The target is the protein component of ribonuclease P from Actinomycetota, part of the enzyme that trims the 5′ ends of precursor tRNAs.

Target sequence: MIDSIRYRWEFAQLRSDGQYRRSGPIGLRWIRDGELPAPRVAFAIGKGVGNAVQRNRIRRRLRELLRSFDQHEQIVPGRYLFIVSQQATTSSFDDLRTHLSRLIGSE

The site centres on a helical stretch from R8 to D17, flanked by strand residues such as I31, R32, R40 and R79 and a loop carrying D33, E35 and L36. The binder is an antibody Fv.

Starting design: VH: EVQLVESGGGLVQPGGSLRLSCAASGFTISDRAIHWVRQAPGKGLEWVASIYPEDDLTYYADSVKGRFTISADTSKNTAYLQMNSLRAEDTAVYYCARLANDERGGSINSFGYWGQGTLVTVSS VL: DIQMTQSPSSLSASVGDRVTITCRASQDNVYGLAWYQQKPGKAPKLLIYSATNLQSGVPSRFSGSRSGTDFTLTISSLQPEDFATYYCQQRNLKLQQFTFGQGTKVEIK

Modelled complex:
Amino acid sequence: MIDSIRYRWEFAQLRSDGQYRRSGPIGLRWIRDGELPAPRVAFAIGKGVGNAVQRNRIRRRLRELLRSFDQHEQIVPGRYLFIVSQQATTSSFDDLRTHLSRLIGSE
Amino acid sequence: EVQLVESGGGLVQPGGSLRLSCAASGFTISDRAIHWVRQAPGKGLEWVASIYPEDDLTYYADSVKGRFTISADTSKNTAYLQMNSLRAEDTAVYYCARLANDERGGSINSFGYWGQGTLVTVSS
Amino acid sequence: DIQMTQSPSSLSASVGDRVTITCRASQDNVYGLAWYQQKPGKAPKLLIYSATNLQSGVPSRFSGSRSGTDFTLTISSLQPEDFATYYCQQRNLKLQQFTFGQGTKVEIK
């Protein structure tokens, strides 16, 4: 199960206490929290990335991939903010899968 | 070494005002939430307010909403609690606190650093 | 909001006793459960976080456990320095609030 980051303080905590890493067109700010019942995710997809339809499509594709990873117990509970660049709009589904696997994998 | 030092407590009449200070050292308050927790004499702990200084986010317990204002001056590395319309039930030792997490980890939901407290007495 | 009820309100015990303090949550979505020790005139000290994790520098005679909405702090063999008041605490995700139990005073018999 994948849940959503919902509250302003959660984003503030990610900014202050979270770690950062990047794979291709996707950055990740994240913090582990074993007390959460499920991973909480959010996507930062600026207007410069695309129009509303394009941004919603990227969001849906990334959530689909994250849901798939979590089915195999790959996502540790915590908060995950995915920062999406324009280049993600031209990435294949398999490329996005590879980048997400690198970001949410171990370490 | 992380330190929090409260000041500004004292005796005040009901309906009066008082401003508490929480001077931080060993970390930069713009990077951390600061919290106020109070304890009435002989009573338990009660969370009062929180601030995320860089995000300009504040949160208050229902018992103090509308009367208390938490703020921060990042140039002085100090948080403040402005207490207005004080009542007898606000009489307490006021602690400032920070979550336990550091650069190497630790609890992100629990208070690991506390000041020694400052006493506020609201009495006629 | 989640209410935390501690029991007992106070207890008397002898050095060497096993002491158990319970904190019961009104709902099953508790987040950030912690245990604190407080001695008279002092600030609280964090003992246990995330229900079961021992804070660095805290003696191993302290332990925490969870069963559903019941959270337990155990002191396996009470020492003279353990006479204090103990509080549980949780954090509300939605409202970003912290809620403490009312406290349990541990006194020497």

Binder residues carry the prefix H: (heavy chain) or L: (light chain), target residues have none, and numbering is sequential along each chain. Every structure and every effect on binding here comes from computation, not experiment. The starting design is the first lead, and each variant is built on the current lead and compared with it.

## Variant 1: L:S50K

If L:S50K is tested, it should come out far behind the current lead. In CDR-L2, L:S50 lies against E35 and hydrogen-bonds to it. Lysine looks like a natural partner for glutamate, but the variant cannot be placed reliably on the target. A long side chain probably overshoots a partner that serine already reaches.

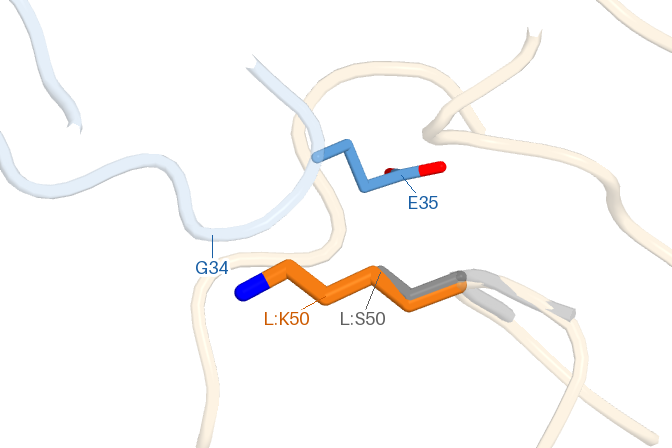
L:S50K near G34 and E35, with the old side chain in gray, the new one in orange and target residues in blue. Throughout, dashed lines are the polar contacts of just the one model drawn; some don't hold up in repeat predictions, and the text doesn't count them.

## Variant 2: H:D55Y

Variant H:D55Y shows a large predicted loss in affinity. H:D55, in CDR-H2, rests on A12 and forms a salt bridge with R15. Tyrosine removes the charge and adds a bulky ring, and either could explain why no dependable complex emerges.

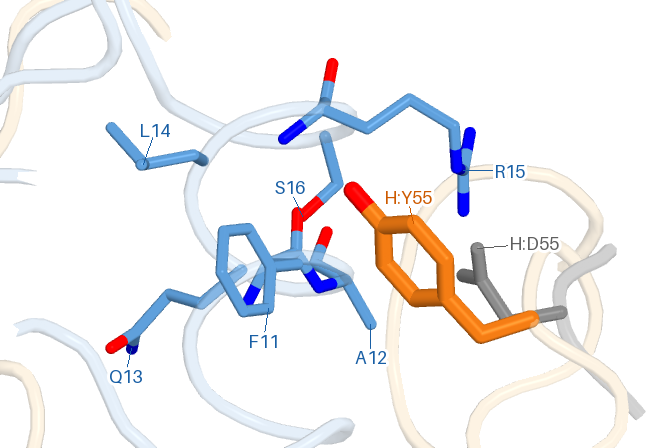
H:D55Y beside the target stretch from F11 to S16.

## Variant 3: H:L57D/H:N101H/L:Q96I

With H:L57D/H:N101H/L:Q96I, the modelled complex weakens greatly. In the lead, H:L57 touches R8 and W9, H:N101 hydrogen-bonds to D17, and L:Q96 lies against W9. The new arrangement is uncertain, and the blame cannot be assigned to any one mutation.

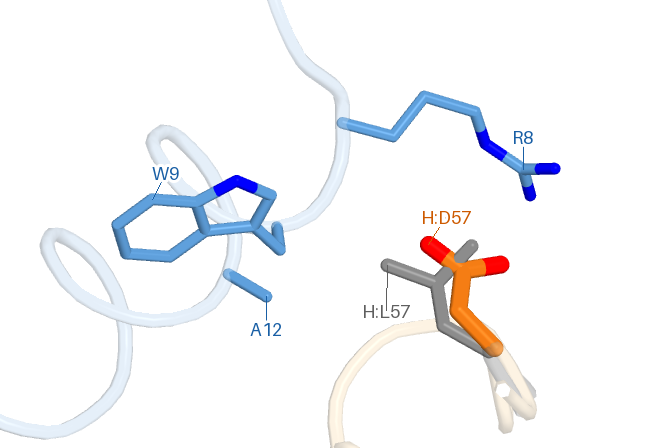
H:L57D with R8, W9 and A12.

## Variant 4: L:Y31F

L:Y31F is expected to fall far behind the current lead. This CDR-L1 tyrosine lies across D33, E35 and L36 and hydrogen-bonds to D33 and R79. Phenylalanine keeps the ring and lacks only the hydroxyl, yet gives no trustworthy pose. That suggests the hydrogen bonds are central to this residue's role.

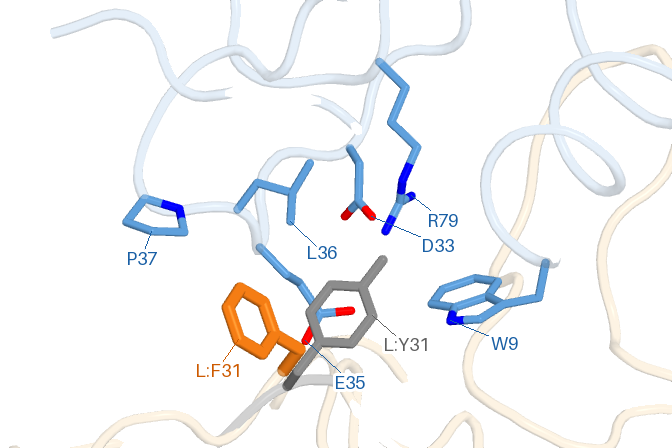
L:Y31F among W9, D33, E35, L36, P37 and R79.

## Variant 5: H:L57E

Variant H:L57E brings a steep predicted drop in affinity. Glutamate might in principle pair with R8, but the model settles on no clear binding mode. Giving up leucine's fit against R8 and W9 seems to go uncompensated, and another acid near H:E54 and H:D55 may add repulsion.

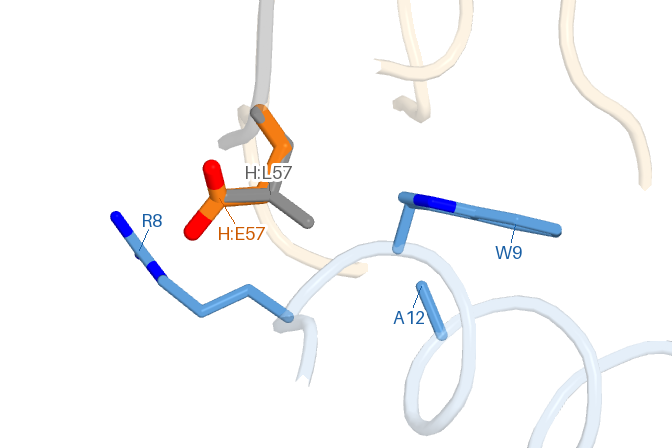
H:L57E with R8, W9 and A12.

## Variant 6: L:G32A

Owing to L:G32A, the complex is predicted to weaken sharply. L:G32, in CDR-L1, hydrogen-bonds to E35 through its backbone. Alanine could make the same bond, so the contacts alone do not explain the poorly defined complex. The methyl group may crowd E35 or disfavor a backbone shape that glycine allows.

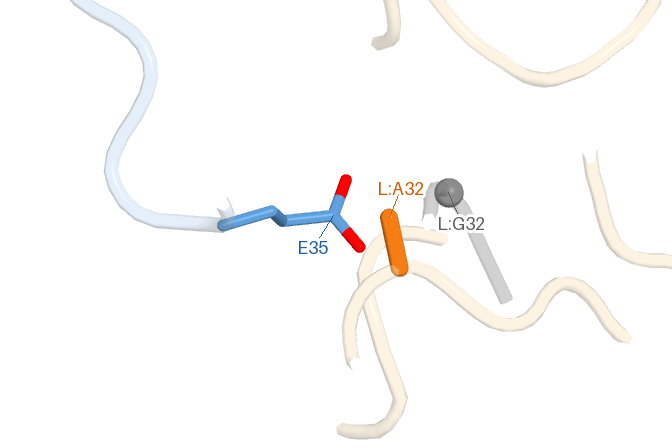
L:G32A next to E35.

## Variant 7: H:S107W

If H:S107W is tested, it should come out far ahead of the current lead. The serine in CDR-H3 has no lasting contact with the target. Tryptophan packs against W9, E10, Q13, L14, I31, D33 and R79, and its backbone hydrogen-bonds to the backbone of R32. H:R104 also gains a backbone hydrogen bond to R32, while H:I108 gives up its packing on I31 and D33.

The broad indole appears to fill a space between helix and strands that serine leaves empty. The nonpolar stems of charged residues can line such a space alongside leucine and isoleucine. This variant becomes the current lead.

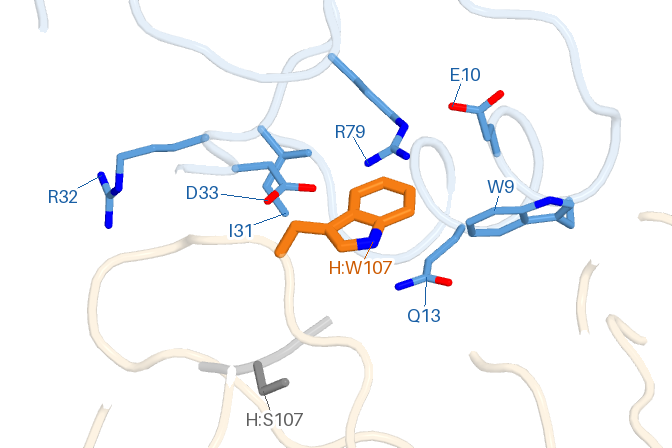
H:S107W among W9, E10, Q13, I31, R32, D33 and R79.

## Variant 8: H:L57Q

Variant H:L57Q gives a large computed loss in affinity. In the current lead, H:L57 packs against R8, and with glutamine the binder's position becomes uncertain. As glutamine is neutral, charge cannot be the whole problem at this position. In these surroundings, the amide apparently fails to make up for leucine's packing.

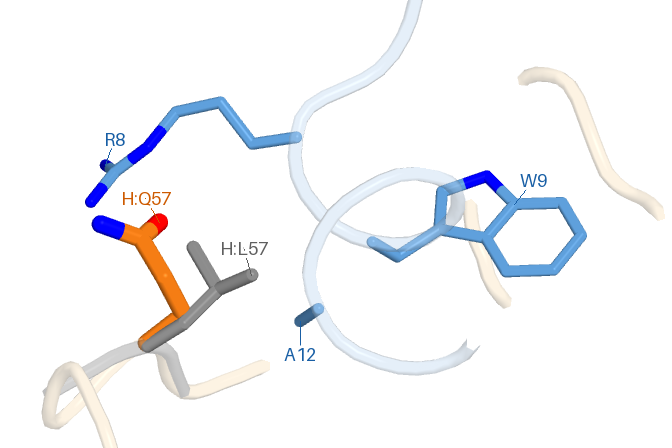
H:L57Q with R8, W9 and A12.

## Variant 9: L:L93I

With L:L93I, the modelled complex becomes much weaker. L:L93, in CDR-L3, now rests against L36 and R40. Isoleucine is the same size but branches closer to the backbone, which may distort the loop or spoil the fit. No reliable structure is available to check this.

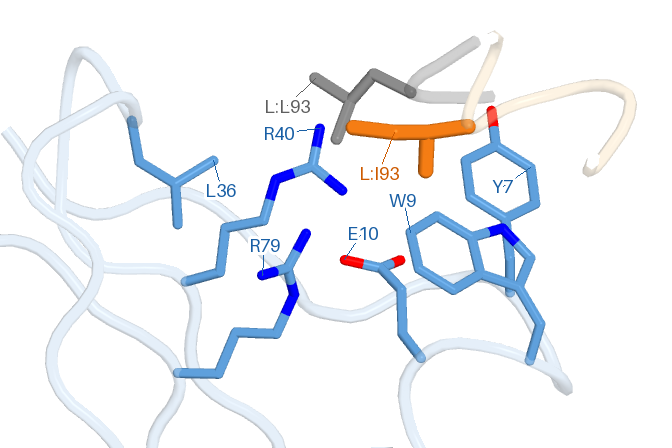
L:L93I among Y7, W9, E10, L36, R40 and R79.

## Variant 10: H:L99F/H:D102A/L:L95D

H:L99F/H:D102A/L:L95D should finish far behind the current lead. H:L99 only grazes Q13, as L:L95 does W9, while H:D102 forms a salt bridge with R32. Alanine cannot keep that bridge, but the added ring or the new charge could equally account for the unresolved pose.

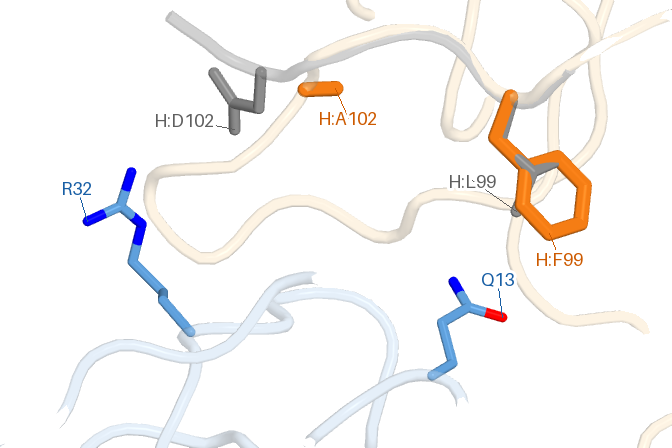
H:L99F and H:D102A with Q13 and R32.

## Variant 11: H:D55E

Variant H:D55E carries a large predicted loss in affinity. Glutamate retains the charge that H:D55 offers R15 and adds just one methylene, yet the binding mode is doubtful. Together with the tyrosine result, this suggests that the spot beside A12 and R15 needs aspartate's short reach, and that charge alone is not enough.

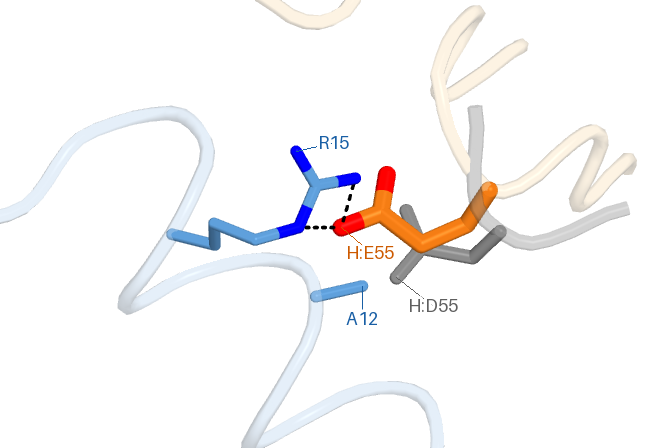
H:D55E with A12 and R15.

## Variant 12: H:G105W

Owing to H:G105W, the complex is expected to weaken greatly. This CDR-H3 glycine just brushes Q19, I31 and R32, and the tryptophan version finds no convincing placement. Light contact need not mean spare room: glycine may be what lets the loop turn close to the target.

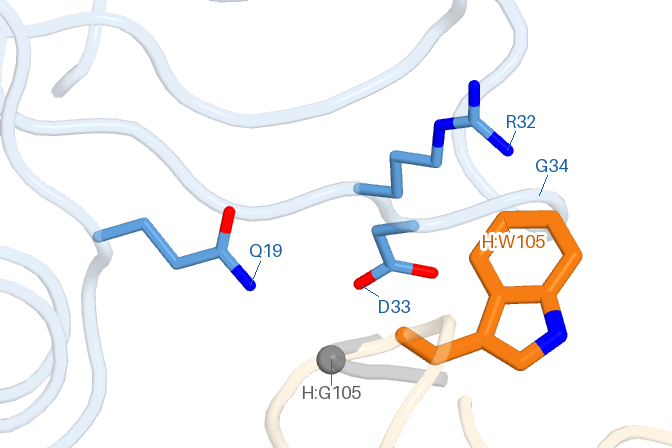
H:G105W near Q19, R32, D33 and G34.

## Variant 13: H:R32P/H:G106N/H:I108Q

If H:R32P/H:G106N/H:I108Q is tested, it should trail the current lead by a wide margin. In the lead, H:R32 forms a salt bridge with D17, H:G106 skims the target's I31 and R32, and the H:I108 backbone hydrogen-bonds to Q13. Proline removes the bridge and constrains CDR-H1, while the other mutations may disturb CDR-H3. The model is too uncertain to separate these effects.

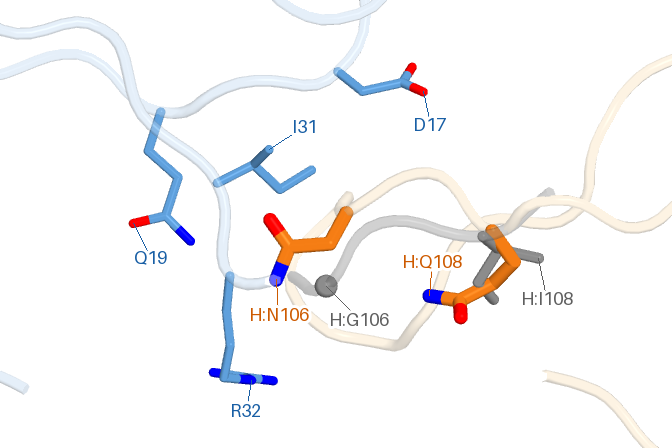
H:G106N and H:I108Q with the target's D17, Q19, I31 and R32.

## Variant 14: L:L93E

Variant L:L93E shows a predicted gain in affinity. Where leucine packs on L36 and R40, glutamate forms salt bridges with R40 and R79, lies against W9 and makes a backbone hydrogen bond to it. The acid also comes close to the like-charged E10, but the two arginines apparently outweigh that repulsion. Unlike isoleucine, glutamate complements the charge of this patch. This variant becomes the current lead and retains H:S107W.

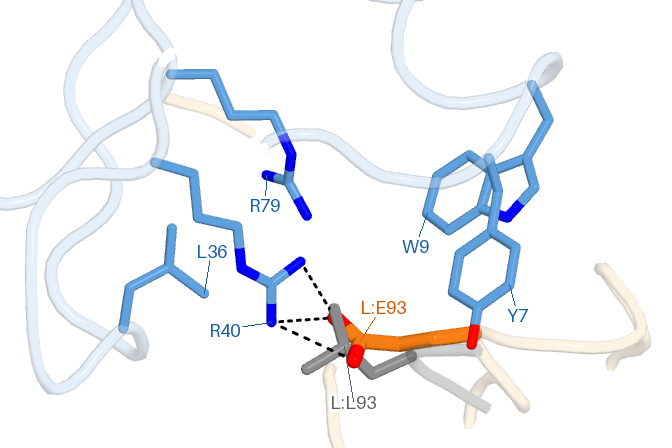
L:L93E among Y7, W9, L36, R40 and R79.

## Variant 15: H:G105E/H:G106W/L:E93N

With H:G105E/H:G106W/L:E93N, the predicted complex weakens severely, and its geometry is unclear. Asparagine cannot keep the salt bridges from L:E93 to R40 and R79. Meanwhile, two glycines that skim I31 and R32 acquire sizeable side chains. Lost charge pairing and a crowded loop are both plausible causes.

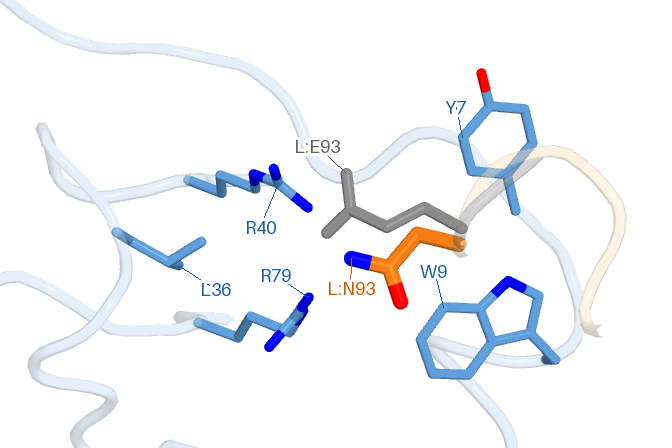
L:E93N among Y7, W9, L36, R40 and R79.

## Variant 16: H:A33F/H:L57Q/H:N101R

H:A33F/H:L57Q/H:N101R should come out ahead of the current lead. Neither H:A33 nor H:N101 holds a consistent target contact in that lead. Now H:F33 packs on W9 and A12, and H:R101 forms a salt bridge with D17. H:Q57 keeps leucine's contact with R8 and trades packing on W9 for a hydrogen bond to its backbone.

The neighbours adjust too. H:D31 gains a backbone hydrogen bond to S16, H:Y52 leaves W9 and bonds to the backbone of A12, H:E54 exchanges packing on R15 for a salt bridge, and H:D55 loses its packing on A12.

H:L57Q alone was strongly unfavorable in an earlier lead, so context seems to matter. Perhaps the phenylalanine covers W9 and frees glutamine for a polar role, but no mutation here can take individual credit. All three are kept.

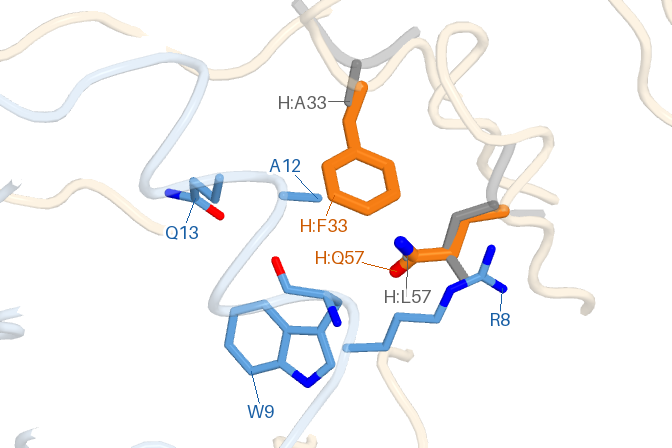
H:L57Q and H:A33F with R8, W9, A12 and Q13.

## The final design

The best design overall is variant 16, which carries H:A33F/H:L57Q/H:N101R/H:S107W/L:L93E. It is predicted to bind far better than the starting design, and its interface is modelled with confidence.

Final sequence: VH: EVQLVESGGGLVQPGGSLRLSCAASGFTISDRFIHWVRQAPGKGLEWVASIYPEDDQTYYADSVKGRFTISADTSKNTAYLQMNSLRAEDTAVYYCARLARDERGGWINSFGYWGQGTLVTVSS VL: DIQMTQSPSSLSASVGDRVTITCRASQDNVYGLAWYQQKPGKAPKLLIYSATNLQSGVPSRFSGSRSGTDFTLTISSLQPEDFATYYCQQRNEKLQQFTFGQGTKVEIK

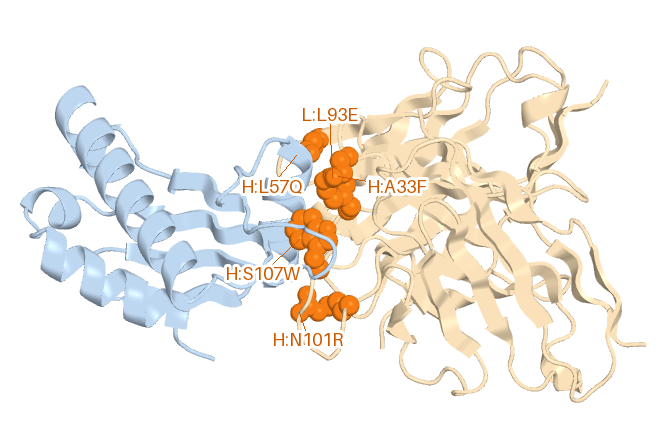
The whole final complex, with the target in pale blue, the binder in pale orange and side chains that differ from the start as orange spheres.

## What this target wants

The predictions favor a large aromatic side chain at H:107, between the helix and I31, D33 and R79. They also favor a well-covered W9, which in the final design meets H:F33, H:Y59, H:W107, L:R91, L:E93 and L:Q96.

Around this core, they favor matched charges: glutamate at L:93 for R40 and R79, aspartate specifically at H:55 for R15 and R8, and H:E54 for R15. Arginines at H:32 and H:101 pair with D17, though neither is tested alone. The D33–E35 loop is best served by tyrosine at L:31, glycine at L:32 and a small hydrogen-bonding serine at L:50.

The predictions argue against enlarging L:G32, L:S50 or H:D55, and against bulk at H:G105. H:G106 is best left alone too, although it changes only in combinations. At H:57, avoid acids and keep leucine unless glutamine comes with H:F33 and H:R101. Even conservative swaps deserve caution, since L:Y31F, L:L93I and H:D55E each bring a large predicted loss.